Designing a nanobody against an Sm domain-containing protein

How can a binder cover exposed nonpolar side chains without stranding the charges beside them? That is the problem at this site on a eukaryotic Sm domain-containing protein, where strands carrying cysteine, leucine and phenylalanine lie among aspartates and arginines. All structures and outcomes here are predicted by a model, and none has been measured.

Target sequence: MSTGGAEKPGSGVGGGGGGSVKTPSDFLKSIRGRPVVVKLNSGVDYRGILACLDGYMNIAMEQTEEYVNGQLKNKYGDAFIRGNNVLYISTSKQTLTDGA

Starting nanobody: QVKLQESGGGLVQPGGSLRLSCASSVPVSSIKILGWYRQAPGKQRELVAGIIRSGVTNYADSVKGRFTISRDDAKNTVFLQMNSLTTEDTAVYYCNAFIVEDDDDYDYWGQGTQVTVSS

Numbering runs sequentially along each chain, without an antibody scheme. Each trial makes swaps in the parent sequence, the best binder so far.

What does F98V/D105Q do? In the binder's CDR3 loop, Phe98 rests on target Cys52, Leu53 and Asp54, and Asp105 forms a salt bridge with target Arg32. The modelled interface holds level, and the parent sequence stays. Val98 reaches only Asp54, but Gln105 hydrogen-bonds to Arg32 and the Leu53 backbone, and binder Ile33 shifts onto target Leu53 and Ala60, perhaps compensating.

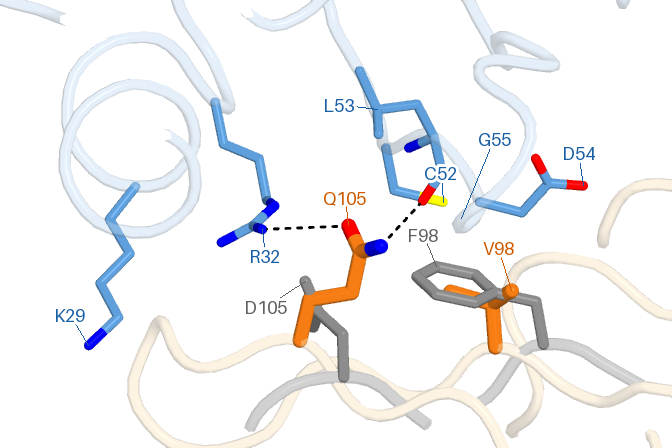
F98V/D105Q near target Arg32, Cys52, Leu53 and Asp54, with old side chains gray, new ones orange and target residues blue. Only one of the repeated predictions is pictured each time, with dashes for its possible hydrogen bonds; the text counts only contacts that most of the models share.

How does I33R/F98W fare? Binder Ile33, in CDR1, lies against target Cys52, Asp54, Asn58 and Phe80, sharing a patch with binder Phe98. The variant badly underperforms in silico. No reliable binding arrangement emerges, possibly because a buried charge or a larger ring overcrowds the patch.

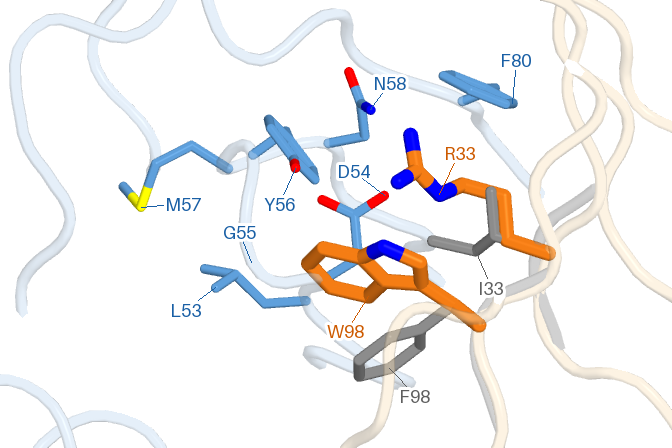
I33R/F98W laid onto the earlier pose, near target Asp54, Asn58 and Phe80.

What follows from Y59W/Y106N? Binder Tyr59, in CDR2, only grazes target Arg82, and Tyr106, in CDR3, has no lasting target contact. The modelled interaction gets stronger, and both swaps enter the parent sequence. The Trp59 backbone hydrogen-bonds to Arg82, replacing a bond from binder Leu47, and binder Asp61 gains a salt bridge to that arginine. Asn106 stays clear of the target. The rearrangement around Arg82 may explain the gain, though neither swap is tested alone.

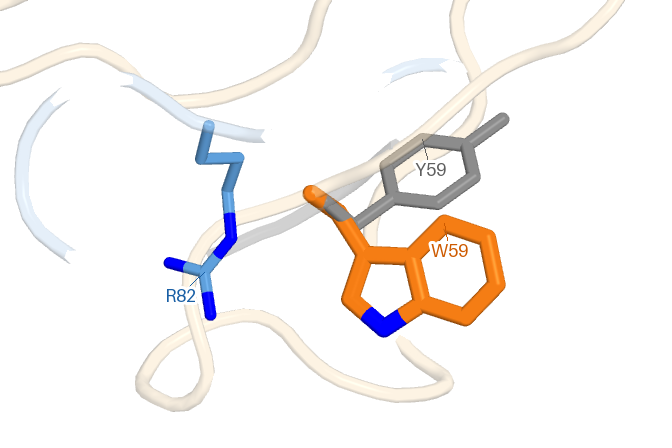
Y59W beside target Arg82.

What about I52L/N96Q? Binder Ile52, in CDR2, covers target Ala60 and Phe80, while Asn96, in CDR3, brushes target Tyr56. The modelled interface deteriorates. Leu52 keeps the same partners and Gln96 hydrogen-bonds to target Asp54, but binder Ser54 no longer nestles against target Asp78. That loss is a thin explanation, since binder Leu47 also gains contact with Phe80.

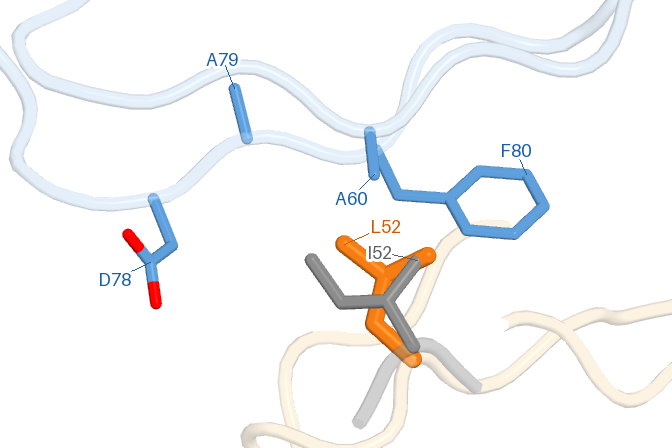
I52L near target Ala60, Asp78 and Phe80.

How does I51F/I52L compare? Binder Ile51 lightly touches target Phe80, beside Ile52 on Ala60 and Phe80. The modelled interaction gets much weaker. The model cannot place the binder with confidence; changing adjacent residues might disturb CDR2, but no contacts are available to show it.

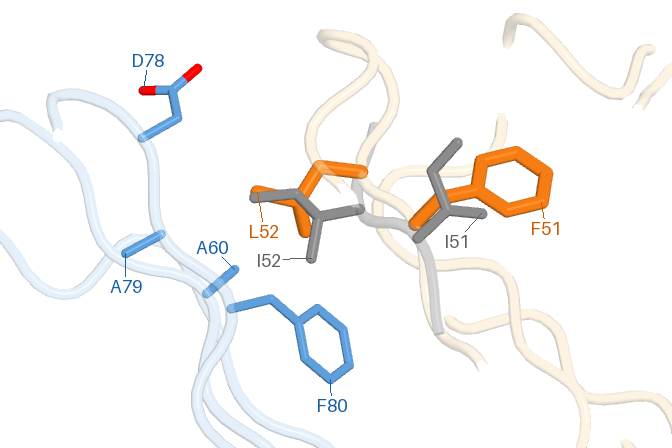
I51F/I52L near target Ala60 and Phe80.

What happens with I52M/D107I? Besides the binder's Ile52 contact with Ala60 and Phe80, this changes CDR3's Asp107, which leans on target Tyr56 and hydrogen-bonds to the Gly55 backbone, close to the like charge of Asp54. The modelled interface deteriorates sharply. No dependable pose remains. Methionine is more flexible than isoleucine, and Ile107 lacks a polar side chain, so either could contribute.

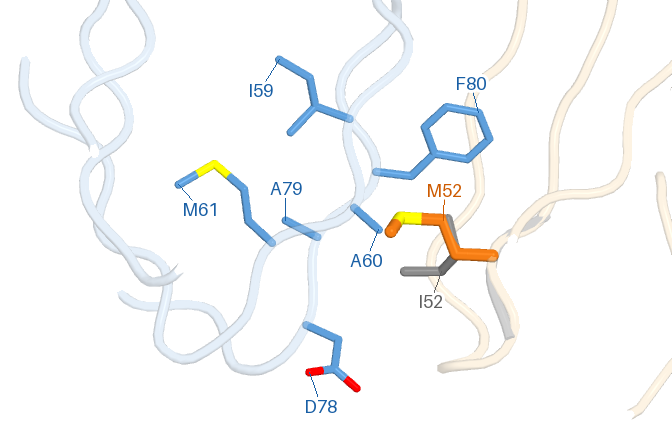
I52M laid onto the earlier pose, near target Ala60 and Phe80.

Where does I51Y/D107H lead? Binder Ile51 skims target Phe80, and Asp107 sits by target Asp54, Gly55 and Tyr56. This pair underperforms in silico by a wide margin. Its placement is uncertain, so any relief of charge repulsion is apparently outweighed, perhaps by the poor fit of one of the rings.

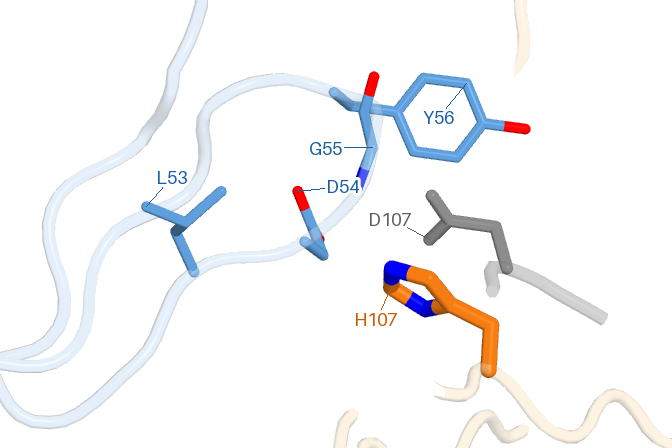
D107H near target Asp54, Gly55 and Tyr56.

What is the effect of N58G/D107E? Binder Asn58, in CDR2, hydrogen-bonds to the target's Phe80 backbone and lies against Phe80 and Arg82; binder Asp107 borders target Asp54. The modelled interaction weakens greatly. No convincing complex forms. Glycine removes the amide that reaches the target's strand, while glutamate keeps the negative charge on a longer arm, and both are plausible costs.

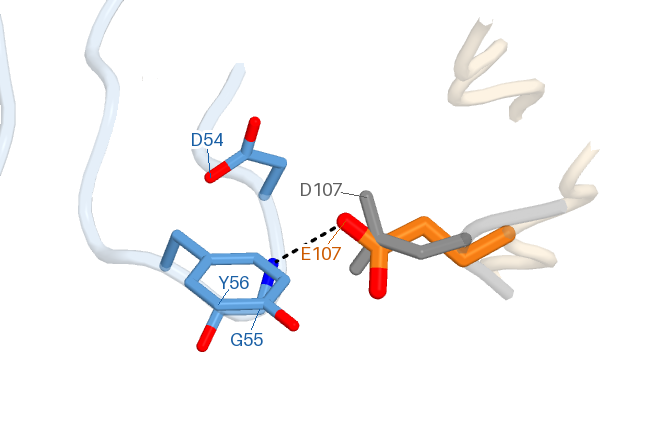
D107E near target Asp54, Gly55 and Tyr56.

What comes of K32R/I51F? Binder Lys32, in CDR1, lies on target Cys52, and Ile51 is at the fringe of target Phe80. The variant outperforms the parent sequence in silico and replaces it. The new side chains have much the same contacts as the old. Binder Leu47 gains contact with Phe80 and recovers its backbone bond to target Arg82, while binder Asp61 loses its salt bridge, suggesting a subtle reseating. Phe51 is evidently acceptable in this combination.

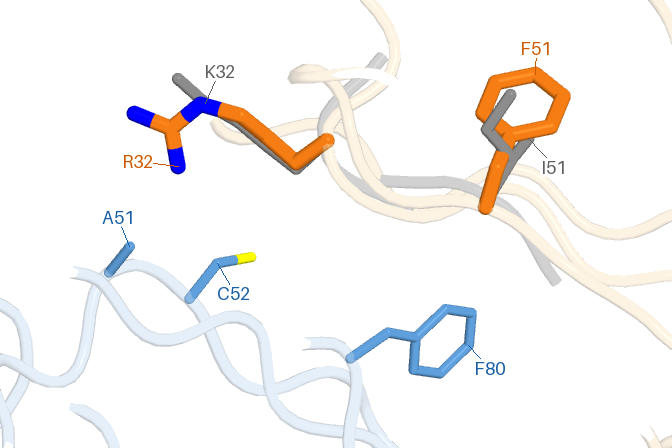
K32R/I51F near target Cys52 and Phe80.

How does the binder take I52L/S54K? Its Ile52 covers target Ala60 and Phe80, and its Ser54, also in CDR2, hydrogen-bonds snugly to target Asp78. The modelled interface becomes far poorer. No trustworthy pose is found. Lysine complements aspartate in charge, but may be too long for a spot that serine fills.

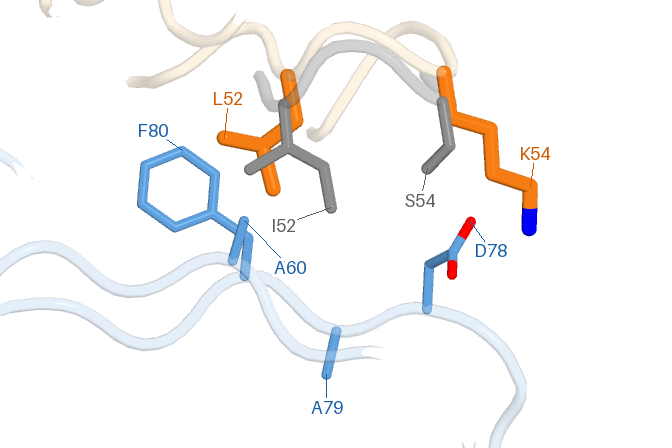
I52L/S54K laid onto the earlier pose, near target Ala60, Asp78 and Phe80.

What does F98E/D105N bring? Binder Phe98 spans target Cys52, Leu53 and Asp54, and Asp105 pairs with target Arg32. The result is a steep drop in silico. The binder finds no clear placement. Since a neutral amide at 105 was tolerated earlier, the likelier cause is Glu98, which puts negative charge on a partly nonpolar patch beside Asp54.

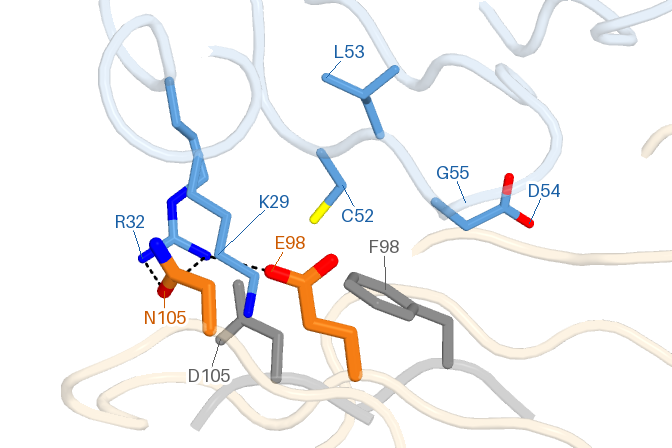
F98E/D105N near target Arg32, Cys52, Leu53 and Asp54.

How does N58L/F98V turn out? Binder Asn58 bonds to the target's Phe80 backbone, and Phe98 covers target Cys52 through Asp54. The modelled interaction gets much weaker. Leu58 still touches Phe80 and Arg82 but cannot make the hydrogen bond, Val98 misses Leu53, and binder Leu47 stops packing against Phe80 and Arg82. Val98 was tolerated with a different companion swap, so suspicion falls mainly on losing the amide.

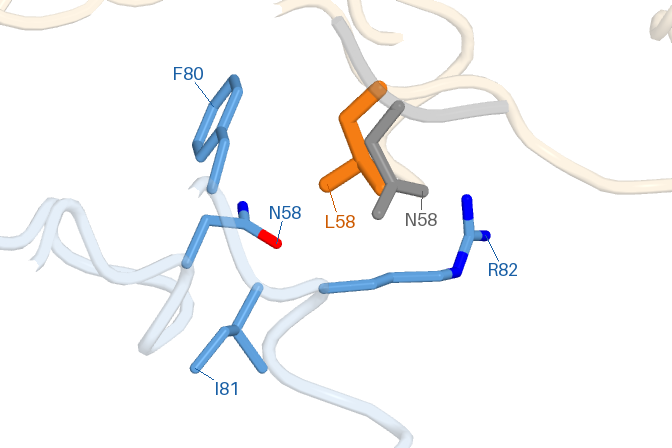
N58L near target Phe80 and Arg82.

What results from F51I/D107S? This restores the binder's isoleucine at the edge of target Phe80 and removes Asp107 from beside target Asp54, Gly55 and Tyr56. The modelled interface is essentially unchanged, and the parent sequence is retained. Ser107 gives up those contacts and makes a backbone-to-backbone hydrogen bond with target Glu7, while binder Leu47 and Asp61 return to their arrangement before K32R/I51F. Asp107 thus appears replaceable, and losing its contacts cannot alone explain the earlier setbacks.

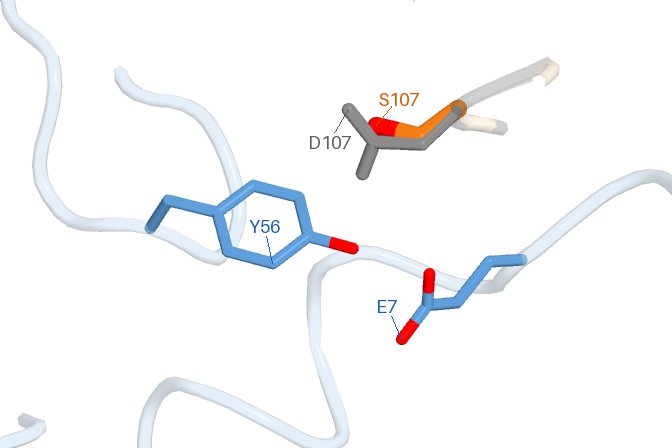
D107S with the old binder laid onto the new pose, near target Glu7 and Tyr56.

What about R32I/F98Y? Binder Arg32 and Phe98 both touch target Cys52, with the ring extending over Leu53 and Asp54. The variant falls far behind in silico. Its pose is unresolved. Tyrosine's hydroxyl may lack room or a partner here, although the loss of the binder's arginine could also matter.

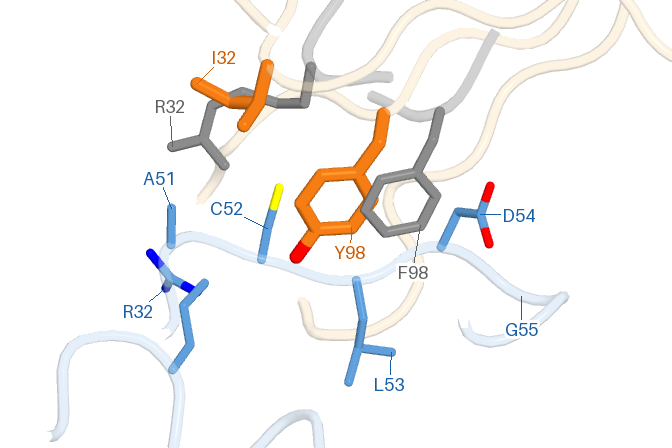
R32I/F98Y near target Cys52, Leu53 and Asp54.

How does I52T/D107N perform? Binder Ile52 shields target Ala60 and Phe80, and Asp107 meets target Gly55 and Tyr56. The modelled interface deteriorates severely. The model settles on no firm arrangement. Because serine is tolerated at 107, the smaller, polar threonine on a nonpolar surface seems the likelier cause.

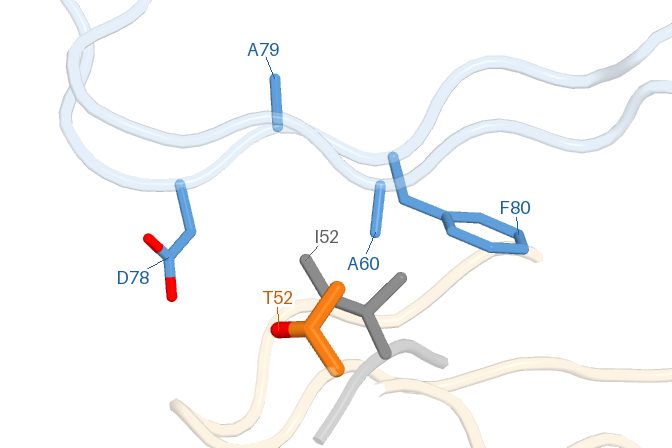
I52T near target Ala60 and Phe80.

What does I52L/N96Q do in the present parent sequence? Again binder Ile52 covers target Ala60 and Phe80, and Asn96 grazes target Tyr56. The modelled interaction gets stronger, and both swaps are carried forward. Leu52 keeps its partners, Gln96 both hydrogen-bonds to target Asp54 and lies against Tyr56, and binder Ile33 gains target Leu53. Glutamine's extra reach may help, but this pair underperformed before K32R/I51F, so the benefit seems to depend on the surrounding sequence.

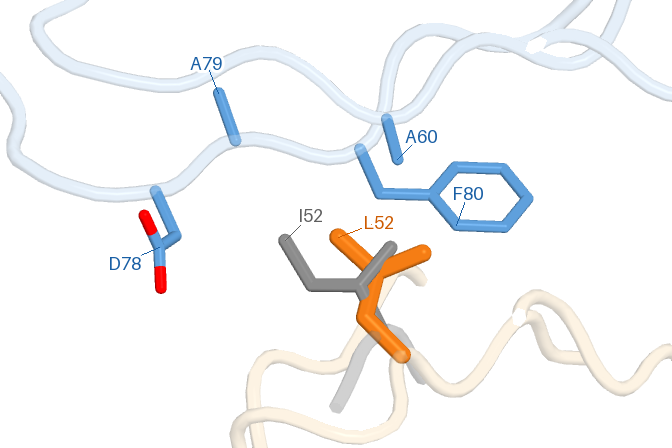
I52L near target Ala60, Asp78 and Phe80.

What follows from R32I/D105E? Binder Arg32 rests on target Cys52, while binder Asp105 pairs with the target's own Arg32. The variant underperforms in silico. Ile32 still touches Cys52, and Glu105 forms salt bridges with both target Arg32 and Lys29, so the contacts do not explain the decline. The pose survives with Ile32, hinting that Tyr98 contributed to the earlier, larger loss.

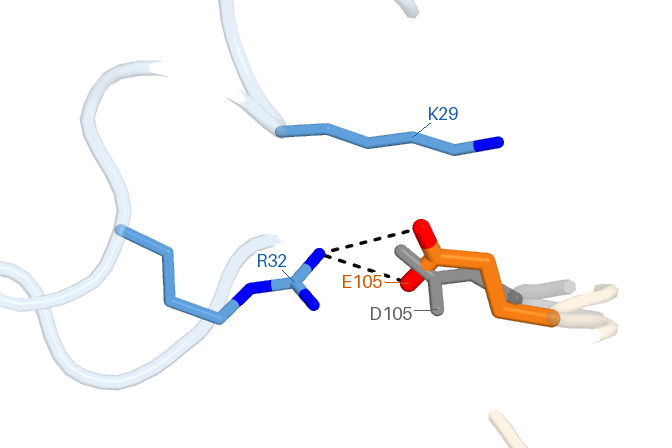
D105E near target Lys29 and Arg32.

How does I33Y/V56M fare? Binder Ile33 now contacts target Cys52, Leu53, Asp54, Asn58, Ala60 and Phe80, and Val56, in CDR2, sits on target Asp78 and Ala79. The modelled interaction gets far weaker. No credible pose appears. A tyrosine probably overfills so enclosed a position, though methionine's role cannot be separated.

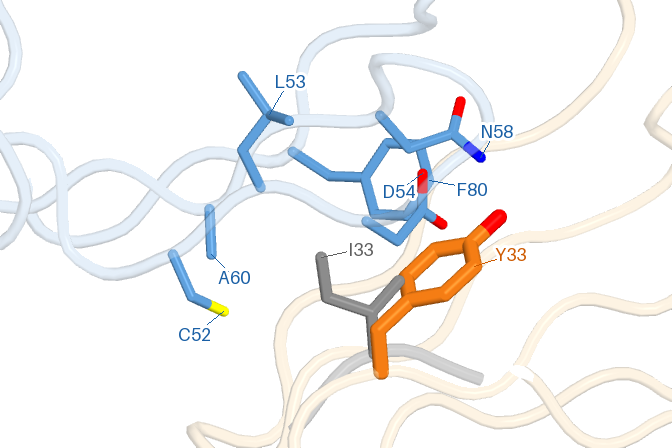
I33Y laid onto the earlier pose, near target Cys52, Asp54, Asn58 and Phe80.

The best design overall carries K32R/I51F/I52L/Y59W/N96Q/Y106N. It far outperforms the starting nanobody in silico, with moderate confidence in its predicted interface.

Final sequence: QVKLQESGGGLVQPGGSLRLSCASSVPVSSIRILGWYRQAPGKQRELVAGFLRSGVTNWADSVKGRFTISRDDAKNTVFLQMNSLTTEDTAVYYCQAFIVEDDDDNDYWGQGTQVTVSS

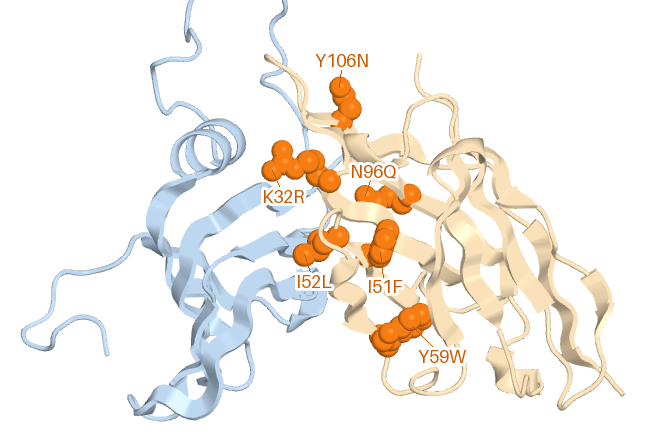
The final complex, with the target pale blue, the binder pale orange and side chains that differ from the start as orange spheres.

The predictions favor a closely fitted nonpolar center: binder Ile33 between target Cys52 and Phe80, Phe98 over target Cys52 through Asp54, and leucine or isoleucine at binder position 52 on target Ala60 and Phe80. Around it, they favor well-placed polar groups: binder Asn58 bonding to the Phe80 backbone, a small Ser54 at target Asp78, Gln96 reaching target Asp54 in the final background, and Asp105 facing target Arg32. Binder Arg32 covers target Cys52, and framework residues Leu47 and Trp109 support the edges at target Arg82 and Tyr56.

The predictions disfavor variants with charge or extra bulk at binder positions 33 and 98, a polar residue at 52, a long side chain at 54, or no amide at 58. Added salt bridges do not ensure a better modelled interface. Because every swap came paired, these preferences are inferences, best rechecked whenever the parent sequence changes.